# Designing a minibinder against a bacterial DUF5655 domain

The target is a bacterial DUF5655 domain-containing protein, and the sequence shown may be one domain of it.

Target sequence: MEQCHFQDTYPIYSKEFPKTHVAFQNVDEICSYFCDQIENHPFARYVSTFDHYEHTVGIDEGLIDKAIMAAKVVLFCFGKKLTDPRVLSVRPRAIGICETDTHYVVSFLEAPNPLLTEILIKWVSDIKAVPA

The site brings together the target's His41–Pro42–Phe43 loop, a helix carrying Leu115, Glu118 and Ile119, and a loop bearing Lys80. The binder is a 64-residue, two-helix protein.

Starting design: SMTLDEQHEFLVKLLRYLKQILDIFKEKGVENVPEEMKEEYVEVVKIIHEQLEKFAEDLKGGNQ

Backbone model:
């Protein structure tokens, strides 16, 4: 998994998976994989899964790149404490899962908590290990 | 309050999380991890200690 800068500004982590290299058949199965990881963590809570493809289709003058076939965002919270009101600008966290005709693209913003960033890197890395 | 089964599940999740933190320490070297990770490790250890004592007490109490 690589760190890069989205639009030359925002540090994100991103990984592309050729569909032939993973057991998952669609974006929903990858979303379910992340929901399982979230449920198995003592201080993580699933919030929602947002269908960004359907959202954009429903927007007047909405535009989706021709190569994009599905796009979902898994929203979750991580942590034990709410001690600074400004934390709400960086929680909940989001994992983007996008499908093209040949790949899945999984990405997320670097978290202010570096432990969460490492956890997410590991969760994404383990996608290849999921059996068929 | 938590049932014995819920306490057991929470302990398993906590221990799994503690192992994940230790694996990160091993991979990066303890001297190289951000201070926030060390603080989280210490806090998780405290929570595990409290939950282990509670689970042991509830097992002794014979609650069904």
């Amino acid at each position: 998994m690589e760190q890069c800068h989205f639009q030359d500004t925002y540090p994100i982590y991103s990984k592309e998976f050729p569909k032939t290299h993973v057991a998952f058949q669609n974006v929903d199965e990858i979303c379910s994989y992340f929901c399982d990881q979230i449920e198995n963590h003592p201080f993580a809570r699933y919030v929602s899964t947002f269908d960004h493809y359907e959202h954009t289709v429903g927007i007047d003058e909405g535009l989706i790149d021709k190569a994009i076939m599905a796009a979902k965002v898994v929203l979750f919270c991580f942590g034990k404490k709410l001690t600074d009101p400004r934390v709400l600008s960086v929680r909940p966290r989001a994992i983007g899962i996008c499908e093209t005709d040949t790949h899945y693209v999984v990405s997320f913003l670097e978290a202010p908590n570096p432990l969460l960033t490492e956890i997410l890197i590991k969760w994404v890395s383990d996608i290849k290990a999921v059996p068929a | 309050s938590m049932t014995l089964d819920e306490q057991h599940e929470f302990l398993v999740k906590l221990l799994r999380y503690l192992k994940q933190i230790l694996d990160i320490f091993k991979e990066k070297g303890v001297e190289n991890v951000p201070e926030e990770m060390k603080e989280e490790y210490v806090e998780v250890v405290k929570i595990i200690h409290e939950q282990l004592e509670k689970f042991a007490e509830d097992l002794k109490g014979g609650n069904q």

Its first helix spans the Pro42 loop and the target helix, while its second reaches Leu115 and Lys80. All structures and binding outcomes here are computed predictions, not experimental observations. Each variant is compared with the working design, the best one up to that point.

## Aspartate 23 to glutamate

The binder's Asp23, in the first helix, makes no steady target contact. Lengthening it to glutamate leaves predicted binding about where it was. Glu23 does not engage the target either, and the working design keeps aspartate.

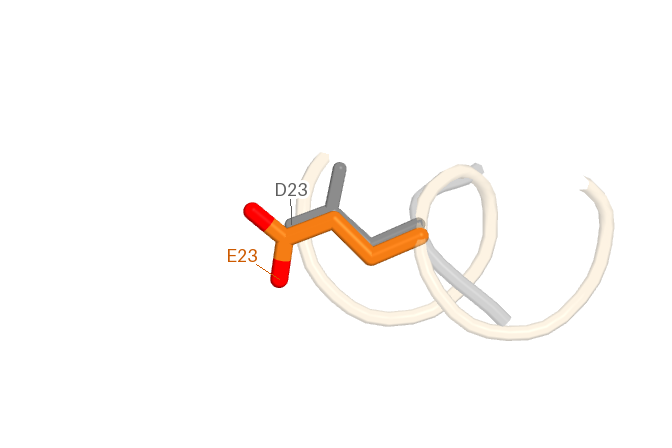
Aspartate 23 to glutamate, with no target residue near enough to draw; close-ups show the old side chain in gray, the new in orange and target residues in blue. Each close-up shows one of several predicted models, with close polar atoms joined by dashes; the description keeps to bonds found in a majority of the models.

## Arginine 16 to asparagine

Arg16, in the binder's first helix, hydrogen bonds to the backbone of target Asn40. Versus the working design, the asparagine variant is predicted to bind about equally well. The shorter side chain has no lasting contact, suggesting that the bond contributes little. Arginine stays.

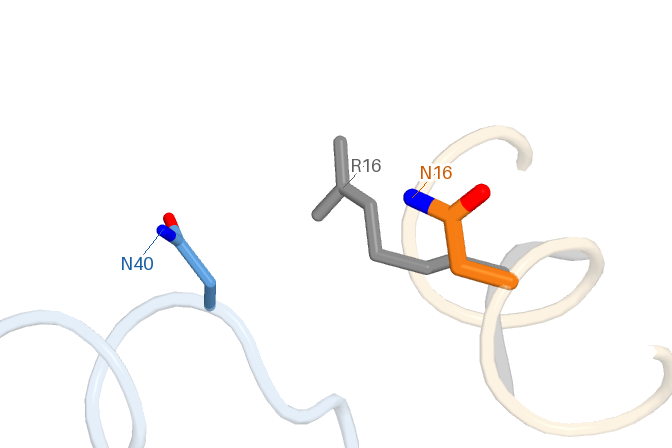
Arginine 16 to asparagine, beside target Asn40.

## Glycine 61 to asparagine

Gly61 lies near the end of the binder's second helix, without steady target contact. Predicted binding after the change to asparagine is essentially unchanged. The added side chain finds no partner and is not kept.

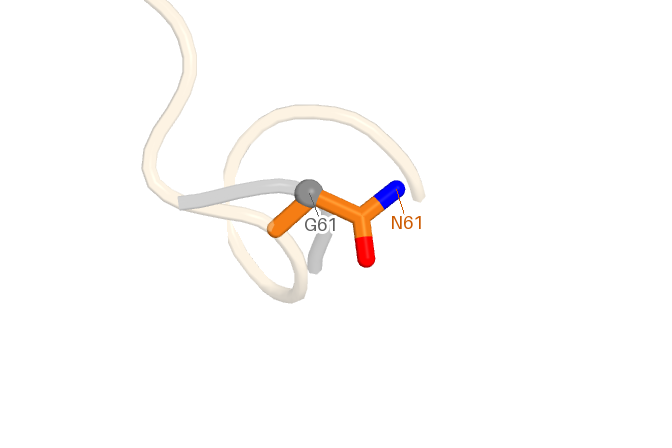
Glycine 61 to asparagine, with no target residue close enough to show.

## Aspartate 5 to asparagine

Asp5, early in the binder's first helix, has no regular partner on the target. The computed verdict on asparagine is neutral for binding. Asn5 also stays clear of the target, so this charge seems unimportant. Aspartate remains.

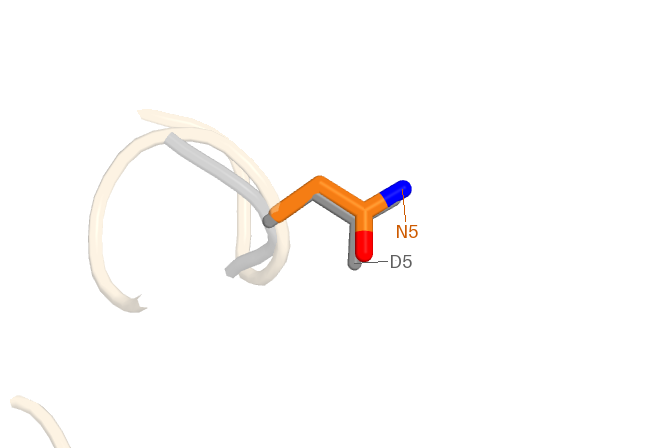
Aspartate 5 to asparagine, with no target residue in drawing range.

## Glutamate 43 to serine

The binder's Glu43, in the second helix, rests against target Lys80 and forms salt bridges with it and Lys81. Benchmarked against the working design, the serine variant ranks about equally for predicted binding. Ser43 only grazes Lys80, so these bridges appear dispensable, perhaps because water competes for the charges. The change is not adopted.

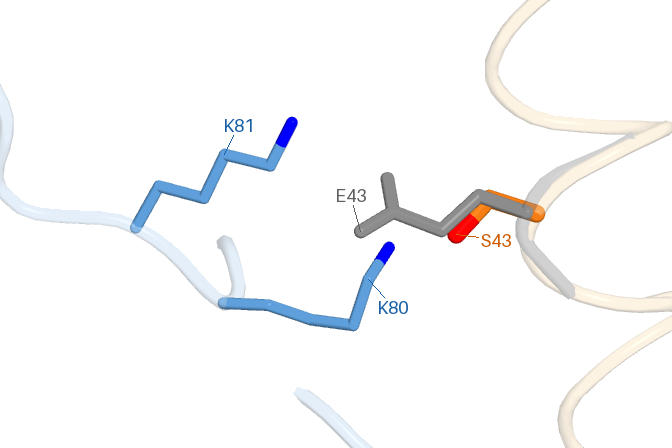
Glutamate 43 to serine, with target Lys80 and Lys81.

## Lysine 13 to tyrosine

Lys13, in the binder's first helix, hydrogen bonds to the backbone of target Glu39 and lies along Asn40, His41 and Pro42. Tyrosine is predicted to be a major setback. No reliable bound arrangement emerges, so its contacts cannot be read. A rigid ring may be unable to follow the loop as lysine does. Lysine stays.

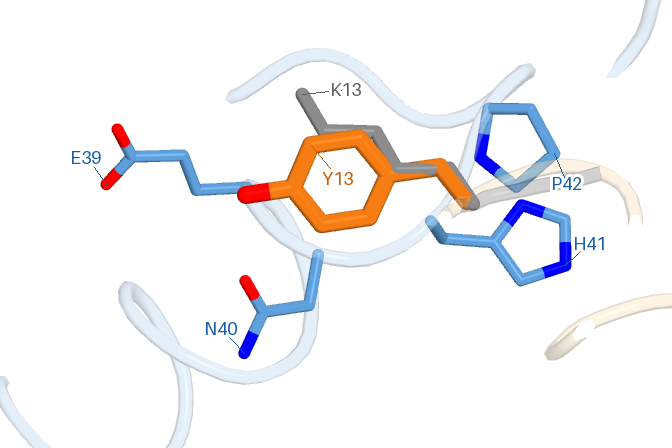
Lysine 13 to tyrosine, overlaid on the earlier design's pose, with target Glu39, Asn40, His41 and Pro42.

## Lysine 13 to leucine

Leucine now replaces the same lysine, which runs along the target from Glu39 to Pro42. This change impairs predicted binding. Leu13 still touches Asn40 and Pro42 but loses His41 and the Glu39 bond; elsewhere, binder Glu43 loses its bridge to Lys80. A shorter, branched chain probably covers the loop less well, and lysine is retained.

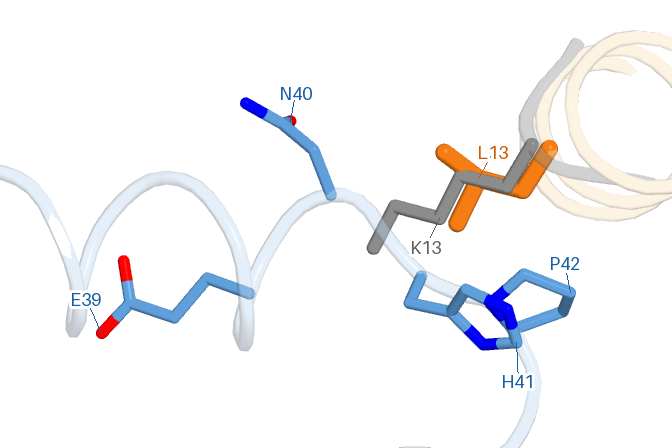
Lysine 13 to leucine, alongside target Glu39, Asn40, His41 and Pro42.

## Tyrosine 17 to isoleucine

The binder's Tyr17 sits midway along the first helix, touching target His41, Pro42, Phe43, Phe78 and Leu115. Versus the working design, the isoleucine variant is predicted to bind far worse. Its placement on the target is uncertain, but a compact, branched residue plausibly cannot fill the space the ring occupies. Tyrosine stays.

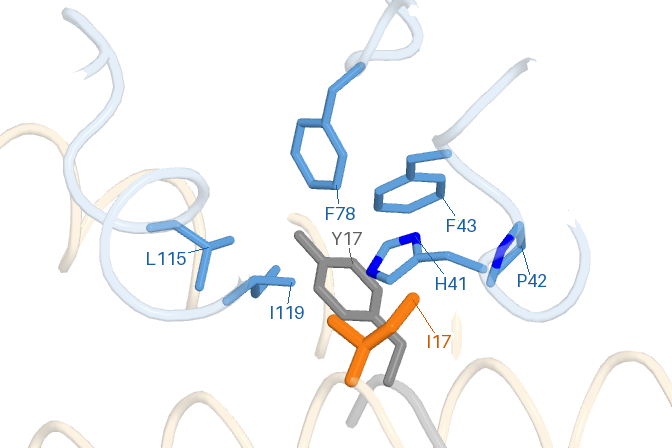
Tyrosine 17 to isoleucine, with target His41, Pro42, Phe43, Phe78, Leu115 and Ile119.

## Phenylalanine 10 to tyrosine

Phe10, in the binder's first helix, leans on target Pro42 and Phe43. Modelled binding after the change to tyrosine is about the same. Tyr10 keeps Pro42 but loses Phe43, suggesting that either ring serves here. The working design keeps phenylalanine.

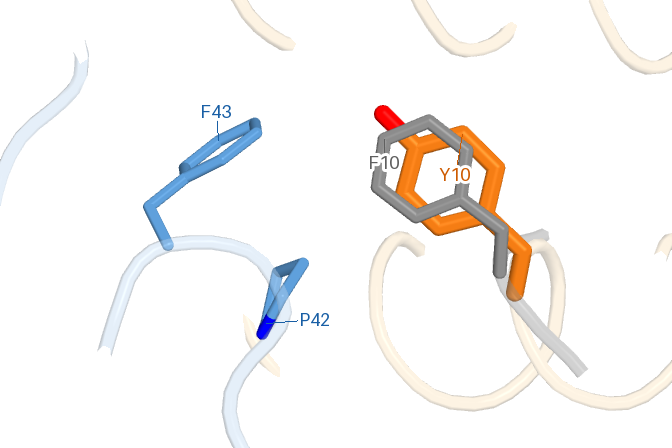
Phenylalanine 10 to tyrosine, next to target Pro42 and Phe43.

## Glutamine 20 to leucine

Gln20, in the binder's first helix, rests on target Ile119. The computed verdict on leucine is strongly stabilizing for binding. Leu20 touches both Ile119 and Lys122, and a nonpolar side chain probably suits isoleucine and lysine's hydrocarbon stem better than an amide does.

Neighboring binder residues adjust: Tyr17 trades Phe78 and Leu115 for Ile119, Ile21 leaves Leu115, Ile24 gains Lys122, and Arg16 settles against Asn40. This variant becomes the working design.

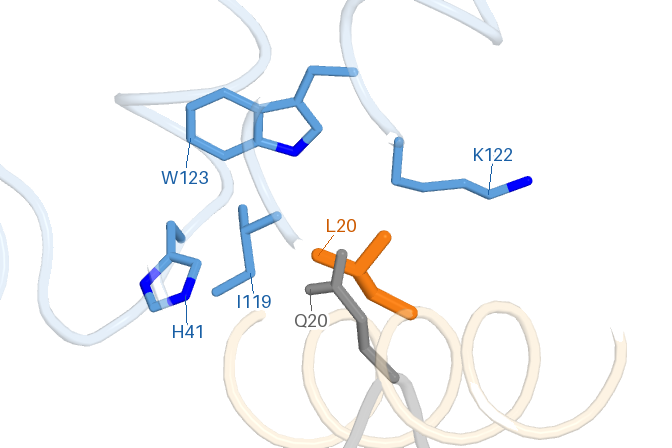
Glutamine 20 to leucine, with target His41, Ile119, Lys122 and Trp123.

## Leucine 11 to isoleucine

Leu11, in the binder's first helix, lacks steady target contact. Benchmarked against the working design, the isoleucine variant ranks about level for predicted binding. Ile11 likewise stays off the interface and is not carried forward.

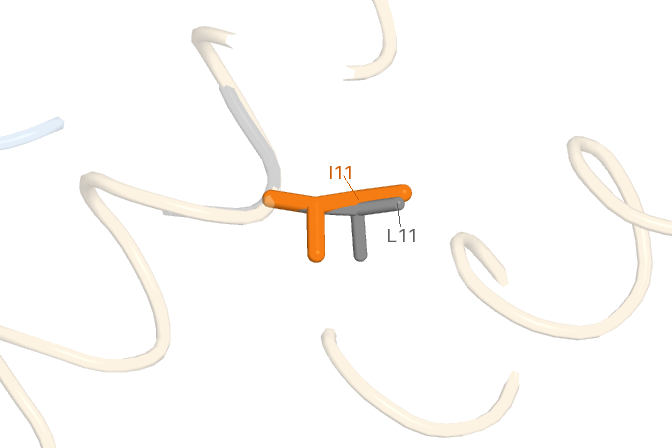
Leucine 11 to isoleucine, with no target residue near enough to appear.

## Arginine 16 to tyrosine

In the working design, Arg16 lies against target Asn40 and hydrogen bonds to it. Tyrosine is predicted to be an improvement. Tyr16 hydrogen bonds to target Gln37 and Trp123 while resting on Asn40 and His41. Binder Lys13 also gains contact with His41, and Leu20 with Trp123.

The ring probably supplies a broad packing surface while holding its hydroxyl within reach of polar partners. Tyr16 joins Leu20 in the working design.

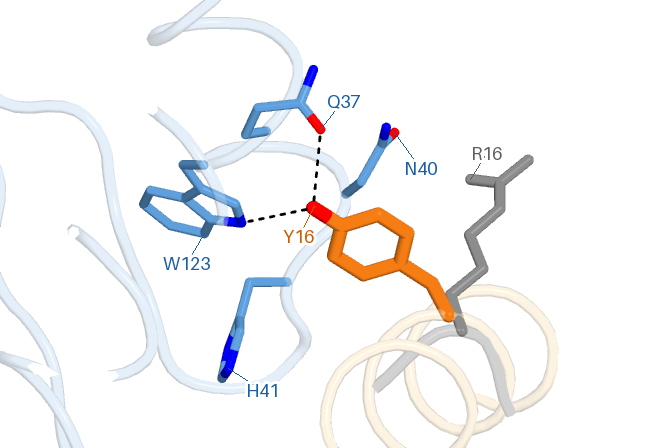
Arginine 16 to tyrosine, among target Gln37, Asn40, His41 and Trp123.

## Lysine 13 to methionine

Binder Lys13 still bonds to the target's Glu39 backbone and lines Asn40, His41 and Pro42. Changing it to methionine hardly moves predicted binding. Met13 preserves the packing without the hydrogen bond, although binder Glu40 loses its salt bridge to Lys80.

Taken with tyrosine and leucine, both tested on the starting design, this suggests that a long, flexible, unbranched shape matters more than charge. Lysine stays.

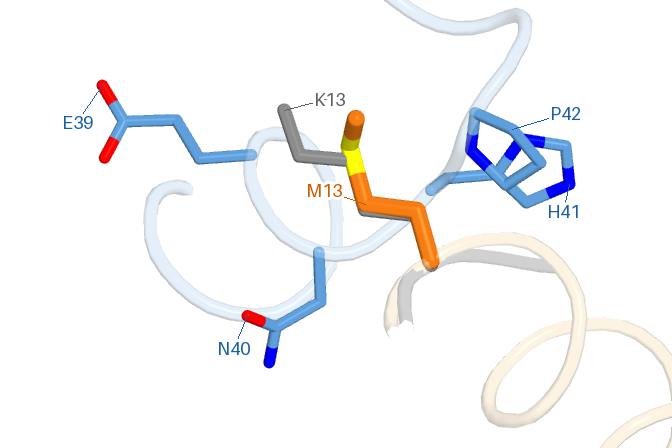
Lysine 13 to methionine, beside target Glu39, Asn40, His41 and Pro42.

## Methionine 37 to isoleucine

Met37, early in the binder's second helix, touches target Leu115 and Glu118. Versus the working design, the isoleucine variant is predicted to bind worse. Ile37 reaches only Leu115. Binder Tyr17 shifts from Ile119 to Phe78 and Leu115, while Leu20 and Ile24 lose Lys122, which pairs with binder Asp23.

Methionine's reach may help seat the binder along the target helix, and it is retained.

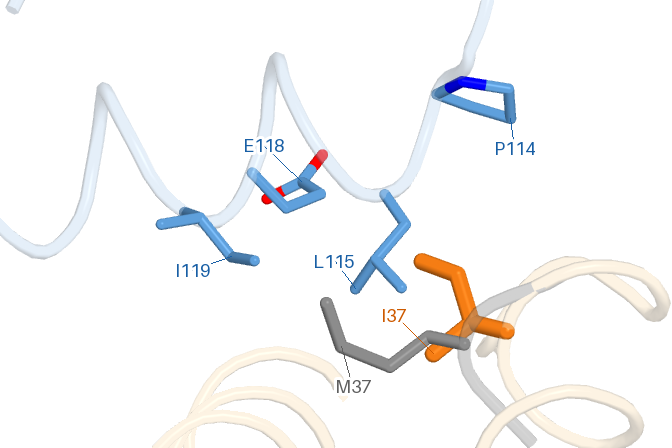
Methionine 37 to isoleucine, with target Pro114, Leu115, Glu118 and Ile119.

## Tyrosine 17 to methionine

Binder Tyr17 now contacts target His41, Pro42, Phe43 and Ile119. Predicted binding after the change to methionine is reduced. Met17 holds the loop residues but misses Ile119. Together with the isoleucine result, this suggests that a broad ring best spans the gap between the target's loop and helix. Tyrosine remains.

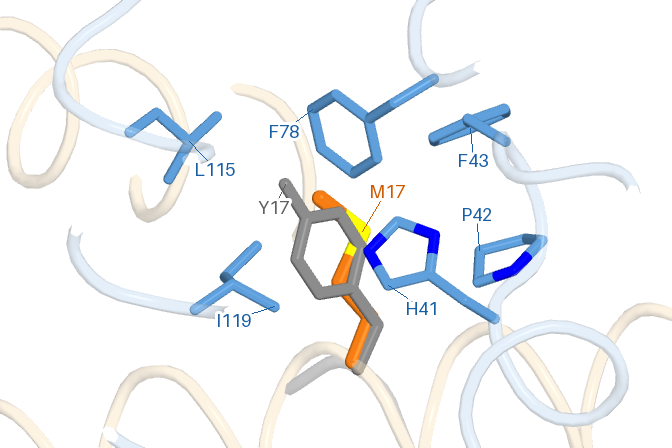
Tyrosine 17 to methionine, among target His41, Pro42, Phe43, Phe78, Leu115 and Ile119.

## Glutamate 40 to isoleucine

The binder's Glu40, in the second helix, forms a salt bridge with target Lys80 and touches Leu115. The computed verdict on isoleucine is strongly destabilizing for binding. Ile40 keeps Leu115 but cannot pair with the lysine.

Binder Leu20, Ile24 and Glu27 also lose their packing against Lys122. New contacts from Tyr17 to Leu115, Asp23 to Lys122 and Ile24 to Glu118 evidently do not compensate. Glutamate stays.

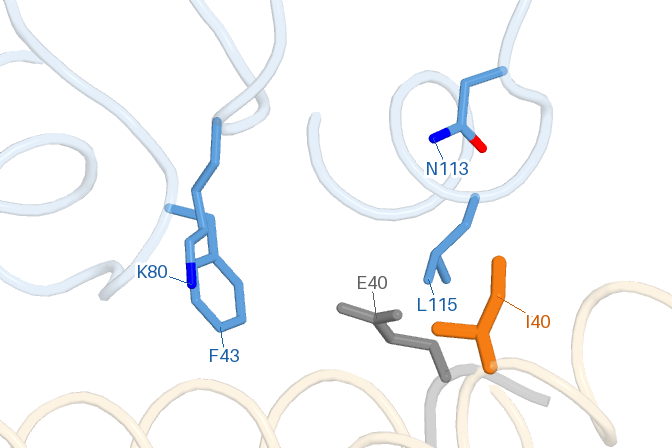
Glutamate 40 to isoleucine, with target Phe43, Lys80, Asn113 and Leu115.

## Leucine 20 to valine

Binder Leu20 nestles against target Ile119, Lys122 and Trp123. Benchmarked against the working design, the valine variant ranks far lower for predicted binding. Val20 merely brushes Ile119 and Lys122. Binder Lys13 loses His41, and Tyr16 loses both its Gln37 bond and its packing on Asn40.

Being nonpolar is apparently not enough: the position also needs reach, and valine is less suited to helices. Leucine is kept.

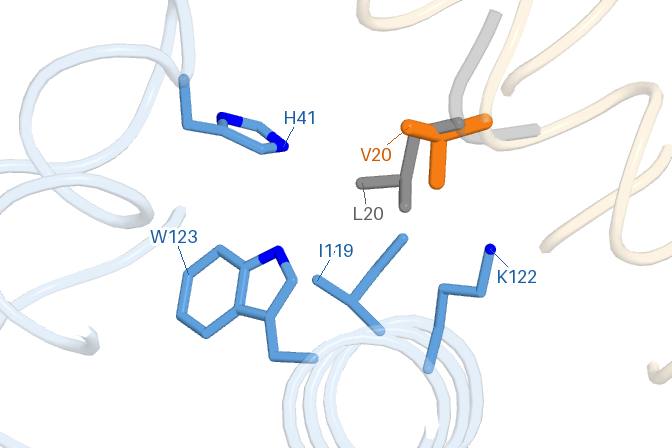
Leucine 20 to valine, facing target His41, Ile119, Lys122 and Trp123.

## Glutamate 40 to leucine

Leucine next replaces binder Glu40, the partner of target Lys80 and Leu115. It is predicted to be a large setback. Leu40 touches only Leu115, while binder Leu14 loses Phe43 and Pro34 loses Pro114 and Glu118.

Both hydrophobic replacements suggest that a charged or polar group belongs beside Lys80. The bridge alone may not explain this, since the Met13 variant loses it at no apparent cost. Glutamate remains.

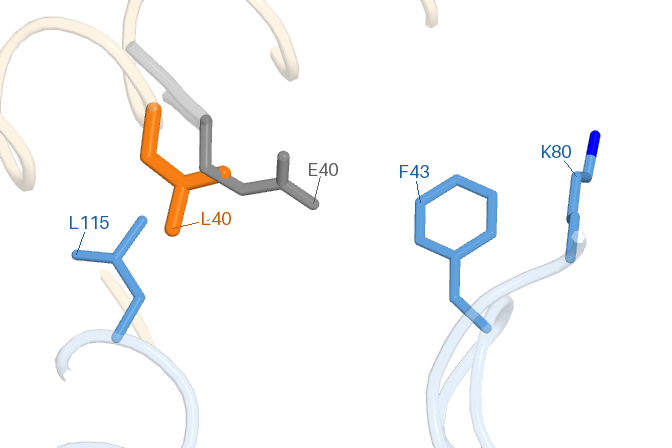
Glutamate 40 to leucine, near target Phe43, Lys80 and Leu115.

## Tyrosine 16 to serine

Binder Tyr16 hydrogen bonds to target Gln37 and Trp123 and lies on Asn40 and His41. Changing it to serine weakens predicted binding. Ser16 scarcely reaches Asn40, and binder Lys13 and Leu20 lose His41 and Trp123, respectively. A hydroxyl seems useful here only when a ring carries it out to its partners. Tyrosine stays.

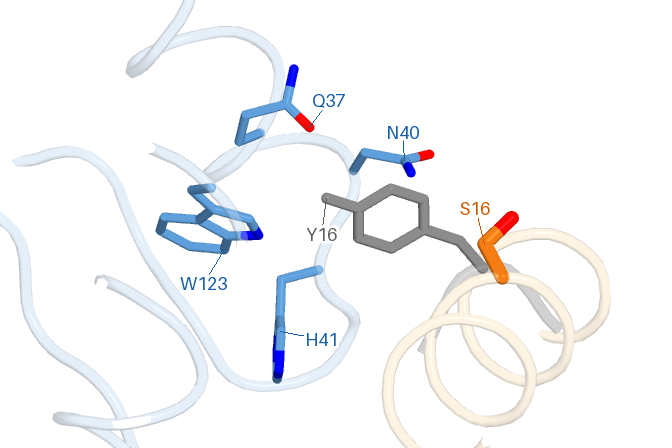
Tyrosine 16 to serine, with target Gln37, Asn40, His41 and Trp123.

## The final design

The best design carries two changes, glutamine 20 to leucine and arginine 16 to tyrosine. It is predicted to bind far better than the start, with a confidently modelled interface.

Final sequence: SMTLDEQHEFLVKLLYYLKLILDIFKEKGVENVPEEMKEEYVEVVKIIHEQLEKFAEDLKGGNQ

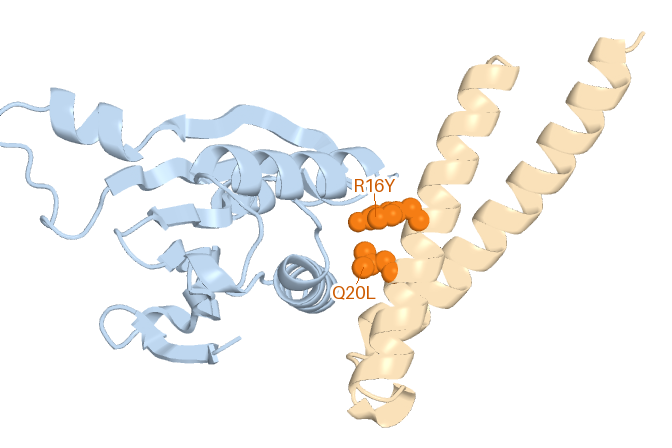
The whole final complex, with the target in pale blue, the binder in pale orange and the side chains that differ from the start as orange spheres.

## What this target wants from a binder

The predictions favor a first helix that links the target's Pro42 loop to the surface around Ile119. On the binder, that means leucine at 20 against Ile119, Lys122 and Trp123, tyrosine at 17 spanning loop and helix, and tyrosine at 16 reaching Gln37 and Trp123. Position 13 suits a long, flexible lysine or methionine, and position 10 accepts phenylalanine or tyrosine. In the second helix, the predictions favor methionine at 37 against Leu115 and Glu118, and glutamate at 40 beside Lys80.

The changes tried at binder positions 5, 11, 23, 43 and 61 make little predicted difference. What the predictions disfavor is shortening the side chains at 16, 20 or 37, removing the ring at 17, placing a ring or a branched chain at 13, and replacing the acid at 40 with a hydrophobic residue.